The target was preprotein translocase subunit SecB from Thermoproteota.

Target sequence: MPNIGFRIDSVRAERYSLEPVPQLNINMNVMFGKPEKKDDNYLLGFVIKIDCTPPVASIDIKGVVMVTPLNKDEAKALEEEFKKGVPYPLLLTIYSYTLPLVSLLSREMGIPPPIQPPQPPQQPKSLDYHV

Starting antibody Fv, numbered sequentially along each chain: VH: EVQLVESGGGLVQPGRSLRLSCTASGFLFTWKNMSWVRQAPGKGLEWVAEIKTVFNNYHTEYAESVKGRFTISRDDSKSIVYLQMNSLRTEDTALYYCTRVDPKIEGPYLTLYLSMDVWGKGTTVTVSS VL: DIQMTQSPSSVSASVGDRVTITCRASQSIGSNLNWYQQKPGKAPKLLIYAASKLESGVPSRFSGSGSGTDFTLTISSLQPEDFASYFCQQSYSNTYTFGGGTKVEME

Predicted structure:
């Protein structure tokens, strides 16, 4: 199994309103930069943006994922994976590493944490809360 | 070379058990969901079970027709998927395919799409008196 | 479970014909629809994922369209190697389901 390294480079969170809202929709988006191959290693920059409606707060996290193959067979297989776009296990890893930080920041911003990773769109719903 | 090789099929009596194996090679097995699909003689395709990766805590799903009787499992160290089939019925008679379920992320919203992009040749299970 | 209704169940066609196969889901599945080809005695092969995305190595004469509940597979100019059975499959729910299949056979 390839080794997956993770680094957070920037964390920003801002509260725009202290007033309670009757309903709050939260969106969590992950954006990736172009994968960079260095030797057999892959570096993938990412940005997590948590926005809400109405816009009472926002959270932005930037970081890098590094994927290191353990052998030449893994290096070949990783090359094939990155040709298909961003590998889904890296998204799941990003969510797992950032969940404690997102939970803490969401609490301090007065919003519920968005705890669902990306999934096939079965019922694509925003989170709804009464404050 | 990407390969899936099924084994363990055979002739069994109703009510008996059988375990199928699927040996995977040529790809990052630990990064792929794995599935079983069956095809009764002269019939269409029926999905049976799926097991996800360590990244999904090895979550499993089953078709209603096999739930409670069949168990899917995986051994990541050996790159093997298993299907334990208990309380077999005549309607379980089929060619059983091992499949790789490939996750693809598309578009600006990173939408997840799942498809069975690699199939084995299958192993035949016949359940009859 | 999401039911997938595929039509027609069979079609007779000649080389060079345009062939259209439809698939209807019992509820909206967005674009979570795959198409597979199966030749006699062979394992299925993925043709199209995400309703319209062509799998690598699949000829451009194959195309998929649709979203929501109604989906179409089109073969623009049938070739001798395209006589096979075709299956749609939804990947929207945790319990994948296949259509009943469409057999494309020589007239």
């Amino acid at each position: 199994m390839p080794n997956i390294g993770f680094r957070i480079d920037s964390v920003r969170a801002e509260r725009y309103s202290l007033e309670p809202v009757p309903q709050l929709n939260i969106n969590m988006n992950v954006m990736f930069g172009k994968p960079e191959k260095k030797d057999d290693n892959y570096l993938l920059g990412f940005v997590i943006k948590i926005d809400c409606t109405p816009p009472v707060a926002s959270i932005d996290i930037k970081g890098v994922v590094m994927v290191t193959p353990l052998n030449k067979d893994e290096a070949k297989a990783l090359e094939e994976e990155f040709k298909k776009g961003v590998p889904y296990p890296l998204l799941l890893t990003i969510y797992s590493y950032t969940l404690p930080l997102v939970s803490l920041l969401s609490r301090e911003m007065g919003i519920p944490p968005p705890i669902q990773p990306p999934q096939p769109p079965q019922q694509p719903k925003s989170l709804d809360y009464h404050v | 070379e990407v390969q899936l090789v099924e084994s363990g099929g055979g002739l069994v009596q109703p009510g008996r058990s059988l375990r199928l194996s699927c040996t995977a090679s040529g790809f990052l097995f630990t990064w792929k969901n794995m599935s079983w699909v069956r095809q009764a003689p002269g019939k269409g395709l029926e999905w049976v079970a799926e097991i996800k990766t360590v990244f999904n805590n090895y979550h499993t799903e089953y078709a209603e027709s096999v739930k409670g009787r069949f168990t899917i499992s995986r051994d990541d160290s050996k790159s093997i998927v298993y299907l334990q089939m208990n309380s077999l019925r005549t309607e379980d008679t089929a060619l059983y395919y091992c499949t790789r379920v490939d996750p693809k992320i598309e578009g600006p919203y990173l939408t997840l799409y799942l498809s069975m992009d690699v199939w084995g040749k299958g192993t035949t299970v016949t359940v009859s008196s | 479970d999401i039911q997938m209704t595929q039509s027609p169940s069979s079609v007779s066609a000649s080389v060079g014909d345009r062939v259209t196969i439809t698939c209807r889901a019992s509820q909206s599945i967005g674009s979570n629809l795959n198409w597979y080809q199966q030749k006699p005695g062979k394992a299925p092969k993925l043709l199209i994922y995400a309703a319209s995305k062509l799998e690598s190595g699949v000829p451009s004469r194959f195309s998929g369209s649709g979203s929501g509940t109604d989906f179409t597979l089109t073969i623009s100019s049938l070739q001798p190697e395209d006589f096979a059975s075709y299956f749609c499959q939804q990947s929207y729910s945790n319990t994948y389901t296949f259509g009943g299949g469409t057999k494309v056979e020589m007239e």

None of these antibodies was made or assayed, and all structures and binding effects are predictions.

## Heavy Leu28 to Phe

Changing heavy Leu28 to Phe, in CDR-H1, was expected to reduce affinity sharply. Leucine had nestled against target Pro2, Glu74, Ala77 and Leu78, whereas the mutant could not be placed reliably on the target. The aromatic ring may have been too bulky for this largely helical patch. The starting design remained the parent sequence.

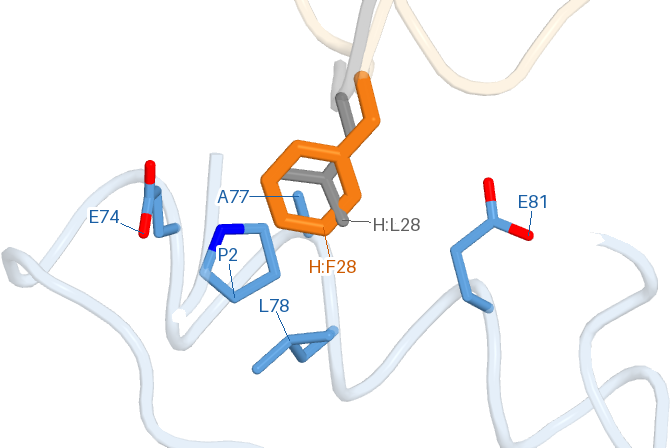
Heavy Leu28 (gray) to Phe (orange), with target Pro2, Glu74, Ala77, Leu78 and Glu81 in blue. These views use one predicted model apiece and draw its polar contacts as dashes; the text counts only contacts that most of the models share.

## Heavy Asp117 to Trp

Heavy Asp117 to Trp, in CDR-H3, was expected to reduce affinity. Neither side chain made a lasting contact with the target, so the contacts offered no explanation. The antibody did shift, perhaps because the large indole disturbed the base of the loop. Aspartate was retained.

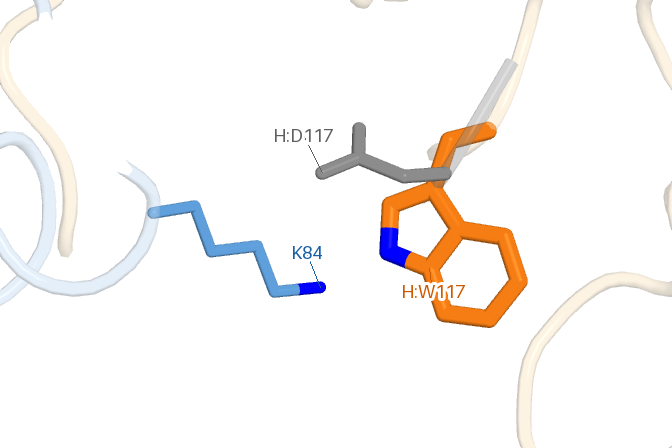
Heavy Asp117 to Trp, shown with target Lys84.

## Light Ser93 to Ile

The substitution of light Ser93 to Ile, in CDR-L3, left predicted affinity about the same. Serine had made no consistent contact, and isoleucine only grazed target Gln122 and Pro124, probably burying too little surface to matter. An accompanying shift brought heavy Leu110 against target Leu91 without net benefit. The parent sequence was unchanged.

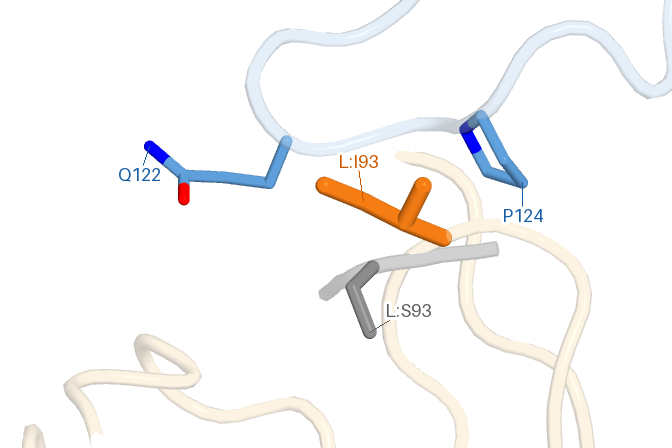
Light Ser93 to Ile, shown with target Gln122 and Pro124.

## Heavy Leu110 to Pro

In CDR-H3, heavy Leu110 to Pro was expected to enhance affinity. Leucine had rested on target Phe32; in the altered pose, proline lay against target Leu91 and Pro118. Heavy Tyr109 also gained contact with target Asn29, while heavy Thr111 lost its packing against target Pro121. Proline restricts the backbone and may have held the loop in a better-fitting shape. This mutant became the parent sequence.

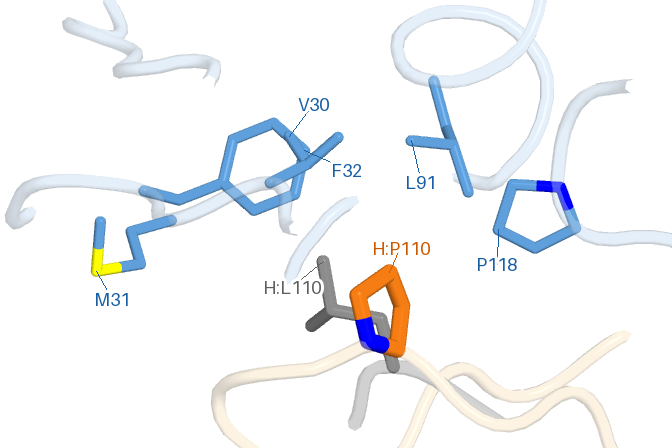
Heavy Leu110 to Pro, shown with target Phe32, Leu91 and Pro118.

## Heavy Leu28 to Lys

Heavy Leu28 to Lys brought a large drop in predicted affinity and was discarded. Where leucine had fitted against target Pro2, Glu74, Ala77 and Leu78, lysine yielded no trustworthy model of the complex. Despite the nearby glutamate, a charged group was probably costly to bury here. Together with the phenylalanine mutant, this suggested a need for a medium-sized aliphatic side chain.

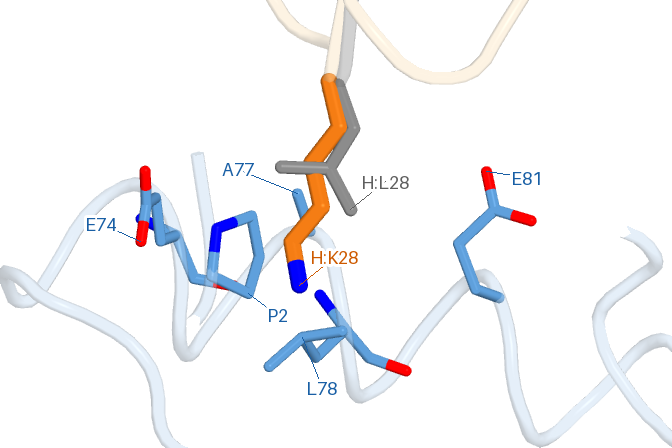
Heavy Leu28 to Lys, overlaid on the earlier design's pose, with target Pro2, Glu74, Ala77 and Leu78.

## Heavy Asn56 to Glu

The change of heavy Asn56 to Glu, in CDR-H2, was expected to enhance affinity. Asparagine had only brushed target Tyr88 and Leu92, but glutamate packed against that leucine. Its extra methylene plausibly supplied the reach while leaving the carboxylate in water. Elsewhere, light Asn32 gained a hydrogen bond to the backbone of target Pro121. The substitution was carried forward alongside heavy Pro110.

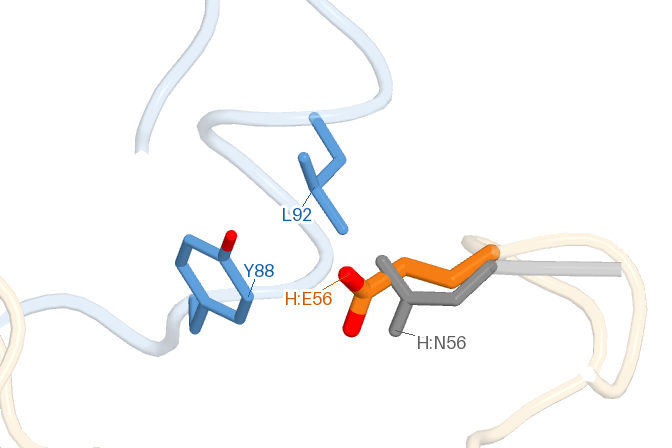
Heavy Asn56 to Glu, shown with target Tyr88 and Leu92.

## Heavy Pro110 to Met

Heavy Pro110 to Met was expected to reduce affinity. Methionine exchanged proline's contact with target Leu91 for target Phe32 and Val131, and the antibody moved. Among other changes, heavy Phe55 left target Leu92 for Thr93, heavy Tyr109 left target Asn29 for His130, and the light Asn32 hydrogen bond broke. A new salt bridge between heavy Asp102 and target Lys84 did not compensate. Proline had now outperformed two larger hydrophobic residues, suggesting that loop shape mattered more than bulk, and it was kept.

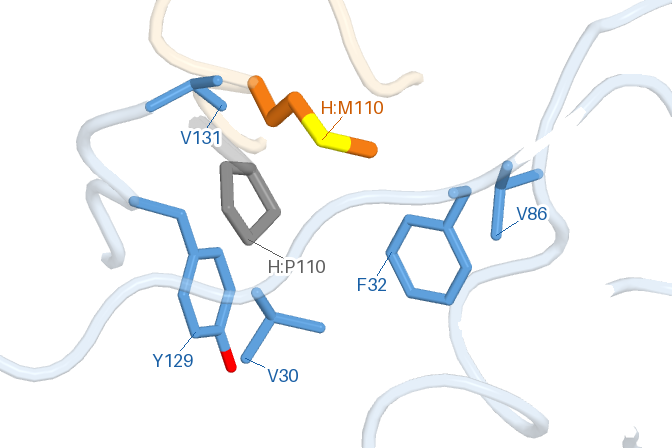
Heavy Pro110 to Met, with the old binder overlaid on the new pose beside target Val30, Phe32 and Val131.

## Heavy Asp102 to Pro

With heavy Asp102 changed to Pro in CDR-H3, predicted affinity fell. Aspartate had lightly touched target Lys84, while proline had no stable partner. As the pose changed, heavy Phe55 gained target Thr93, but light Asn32 lost both its packing and its hydrogen bond with target Pro121. Backbone restraint at this point may have favored a less suitable loop shape, and the substitution was dropped.

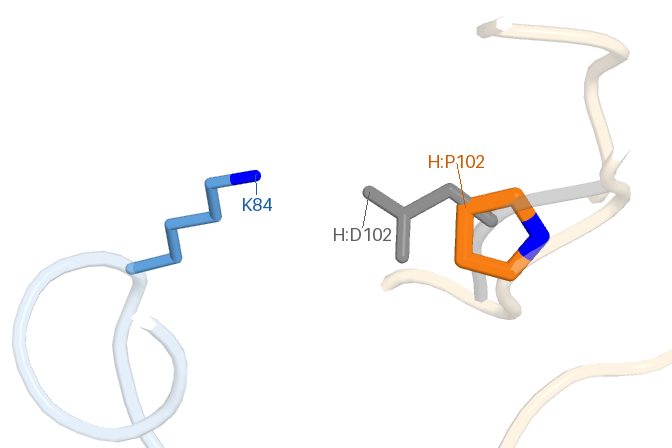
Heavy Asp102 to Pro, shown with target Lys84.

## Light Ser91 to Lys

Light Ser91 to Lys, in CDR-L3, was expected to leave affinity essentially unchanged. Lysine lay against target Pro121, which serine had scarcely reached, and heavy Pro108 gained a backbone hydrogen bond with target Val30. The cost of ordering a long, charged side chain may have offset these gains. Serine stayed in the parent sequence.

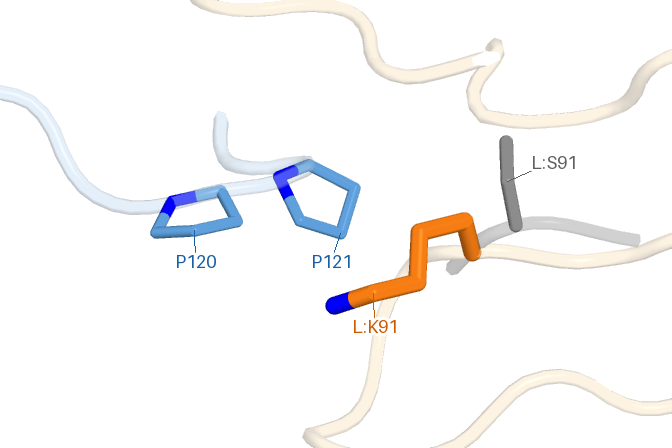
Light Ser91 to Lys, shown with target Pro120 and Pro121.

## Heavy Glu56 to Phe

The substitution of heavy Glu56 to Phe was expected to reduce affinity. The ring preserved the contact with target Leu92 and added target Tyr88. However, neighboring heavy Phe55 lost target Ile4, and light Asn32 lost its hydrogen bond. Extra local packing apparently came at the expense of fit elsewhere, and glutamate was retained.

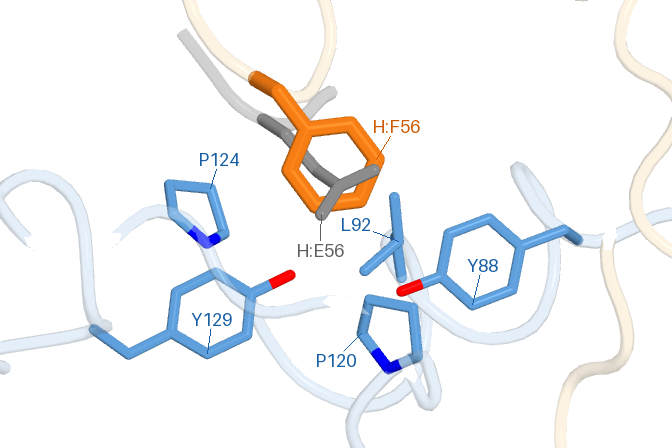
Heavy Glu56 to Phe, shown with target Tyr88, Leu92 and Pro120.

## Heavy Ile105 to Asp

Heavy Ile105 to Asp, in CDR-H3, was expected to reduce affinity greatly. Isoleucine had covered target Tyr88 and Leu91, whereas aspartate merely skimmed target Lys84, Gly85 and Val86. In the shifted complex, heavy Asp102 formed a salt bridge with target Lys84, but heavy Tyr109 lost target Asn29 and the light Asn32 hydrogen bond disappeared. A carboxylate is costly to remove from water and probably could not occupy the hydrophobic patch. Isoleucine was kept.

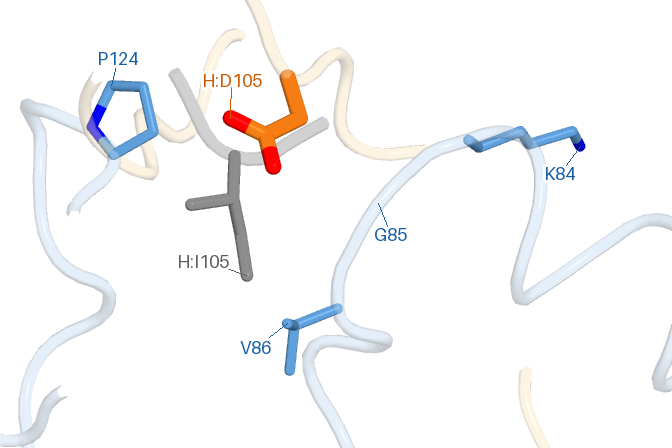
Heavy Ile105 to Asp, with the old binder overlaid on the new pose beside target Lys84, Gly85 and Val86.

## Heavy Glu56 to Ile

Changing heavy Glu56 to Ile lowered predicted affinity. Isoleucine maintained contact with target Leu92 and reached target Leu127, but the light Asn32 hydrogen bond was again lost. Of the four residues examined here, only glutamate was accompanied by that bond, hinting that its advantage went beyond local packing. It remained in the parent sequence.

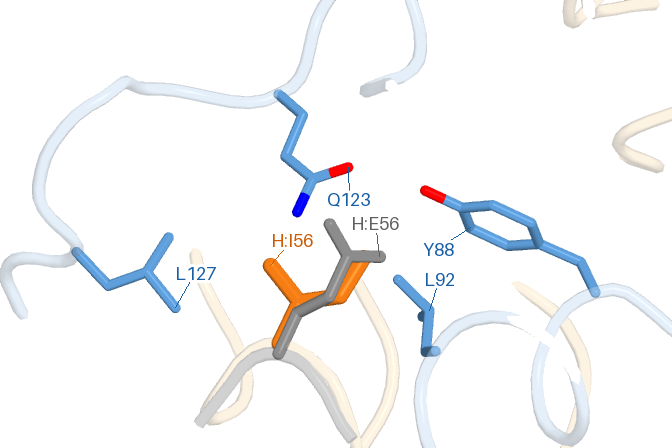
Heavy Glu56 to Ile, shown with target Tyr88, Leu92 and Leu127.

## Heavy Thr111 to Tyr

Heavy Thr111 to Tyr, in CDR-H3, made little difference to predicted affinity and was not adopted. Threonine had just reached target Pro124, while tyrosine leaned on target Pro121. Aromatic rings often pair well with proline, but this target loop may have been too mobile to reward the contact.

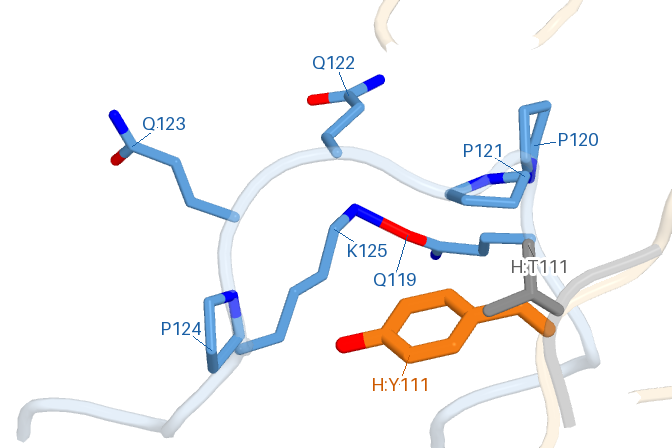
Heavy Thr111 to Tyr, shown with target residues Gln119 through Lys125.

## Heavy Pro103 to Ile

The CDR-H3 substitution of heavy Pro103 to Ile was expected to enhance affinity. Proline had packed against target Tyr88 alone; isoleucine spanned target Tyr88 and Pro120, and heavy Ile105 gained target Val86. This broader hydrophobic coverage apparently outweighed the lost packing of heavy Trp31 on target Glu81 and of light Tyr92 on target Gln122. The light Asn32 hydrogen bond also vanished, suggesting that it was dispensable. The mutant became the parent sequence.

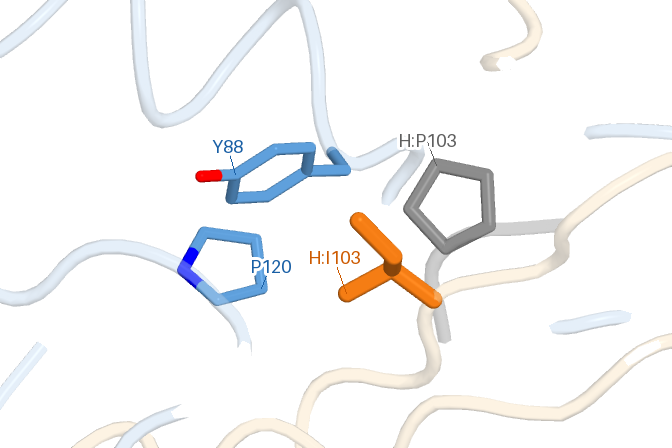
Heavy Pro103 to Ile, shown with target Tyr88 and Pro120.

## Heavy Tyr109 to Val

When heavy Tyr109 was changed to Val in CDR-H3, predicted affinity held roughly steady. Tyrosine had rested against target Asn29, whereas valine made only glancing contacts with target Met28, Asn29 and Tyr95. The ring therefore seemed to contribute little, although the parent sequence retained it.

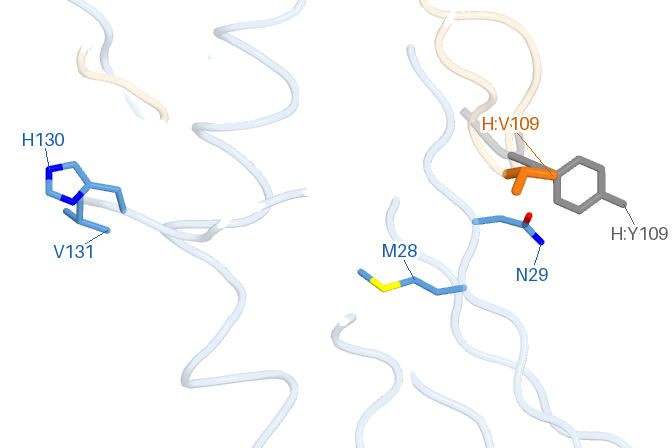
Heavy Tyr109 to Val, shown with target Met28, Asn29, His130 and Val131.

## Heavy Pro108 to Gly

Heavy Pro108 to Gly, also in CDR-H3, was expected neither to enhance nor to reduce affinity appreciably. The backbone hydrogen bond with target Val30 gave way to faint contacts with target Asn29, Val30 and Met31. Heavy Tyr109 meanwhile gained packing against target Met28 and Pro118, possibly balancing the loss. Proline was kept.

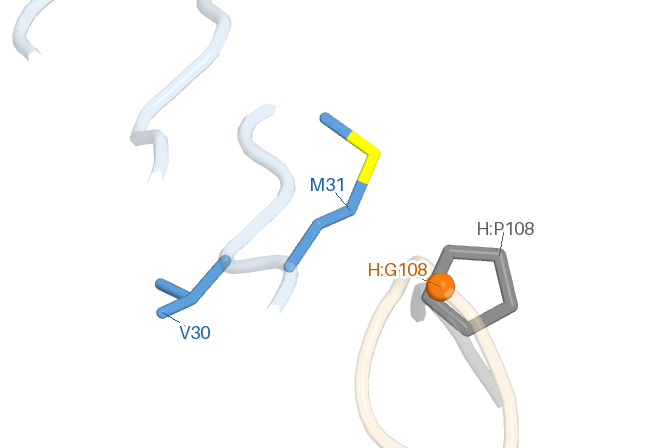
Heavy Pro108 to Gly, shown with target Val30 and Met31.

## The resulting design and the target's preferences

The best design combined heavy Asn56 to Glu, Pro103 to Ile and Leu110 to Pro. Its interface was modelled with confidence, and its predicted affinity was far better than that of the starting antibody.

Final sequence: VH: EVQLVESGGGLVQPGRSLRLSCTASGFLFTWKNMSWVRQAPGKGLEWVAEIKTVFENYHTEYAESVKGRFTISRDDSKSIVYLQMNSLRTEDTALYYCTRVDIKIEGPYPTLYLSMDVWGKGTTVTVSS VL: DIQMTQSPSSVSASVGDRVTITCRASQSIGSNLNWYQQKPGKAPKLLIYAASKLESGVPSRFSGSGSGTDFTLTISSLQPEDFASYFCQQSYSNTYTFGGGTKVEME

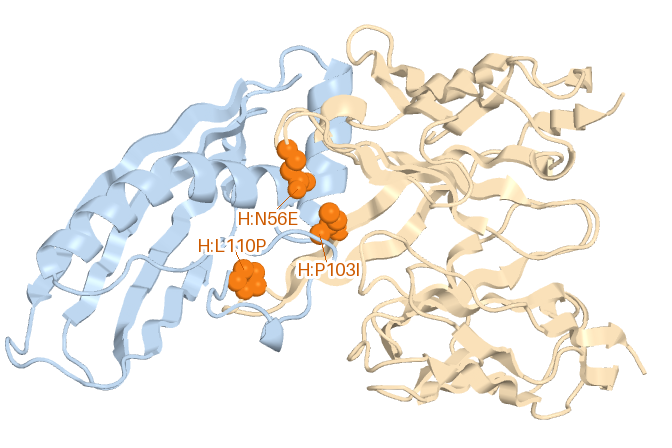
The final complex, with the target in pale blue, the antibody in pale orange and the side chains that differ from the start as orange spheres.

The predictions favored a largely hydrophobic interface carried by the heavy chain. In CDR-H1, they favored leucine at heavy position 28, against target Pro2, Glu74, Ala77 and Leu78. Heavy Trp31 and Phe55 laid aromatic rings against the target's N terminus and the region around its Pro89, and heavy Lys32 formed a salt bridge with target Glu81, although these three positions were never varied. At heavy position 56, beside target Leu92, glutamate was preferred to asparagine, phenylalanine and isoleucine. In CDR-H3, the favored residues were isoleucines at heavy positions 103 and 105 and proline at 110, which together covered target Val86, Tyr88, Leu91 and Pro120.

Added contacts around target Pro121 brought no clear predicted gain. The substitutions to avoid, by these predictions, all lay in the heavy chain: an aromatic ring or positive charge at 28, a hydrophobic replacement at 56, proline at 102, a carboxylate at 105, a flexible hydrophobic side chain at 110 and tryptophan at 117.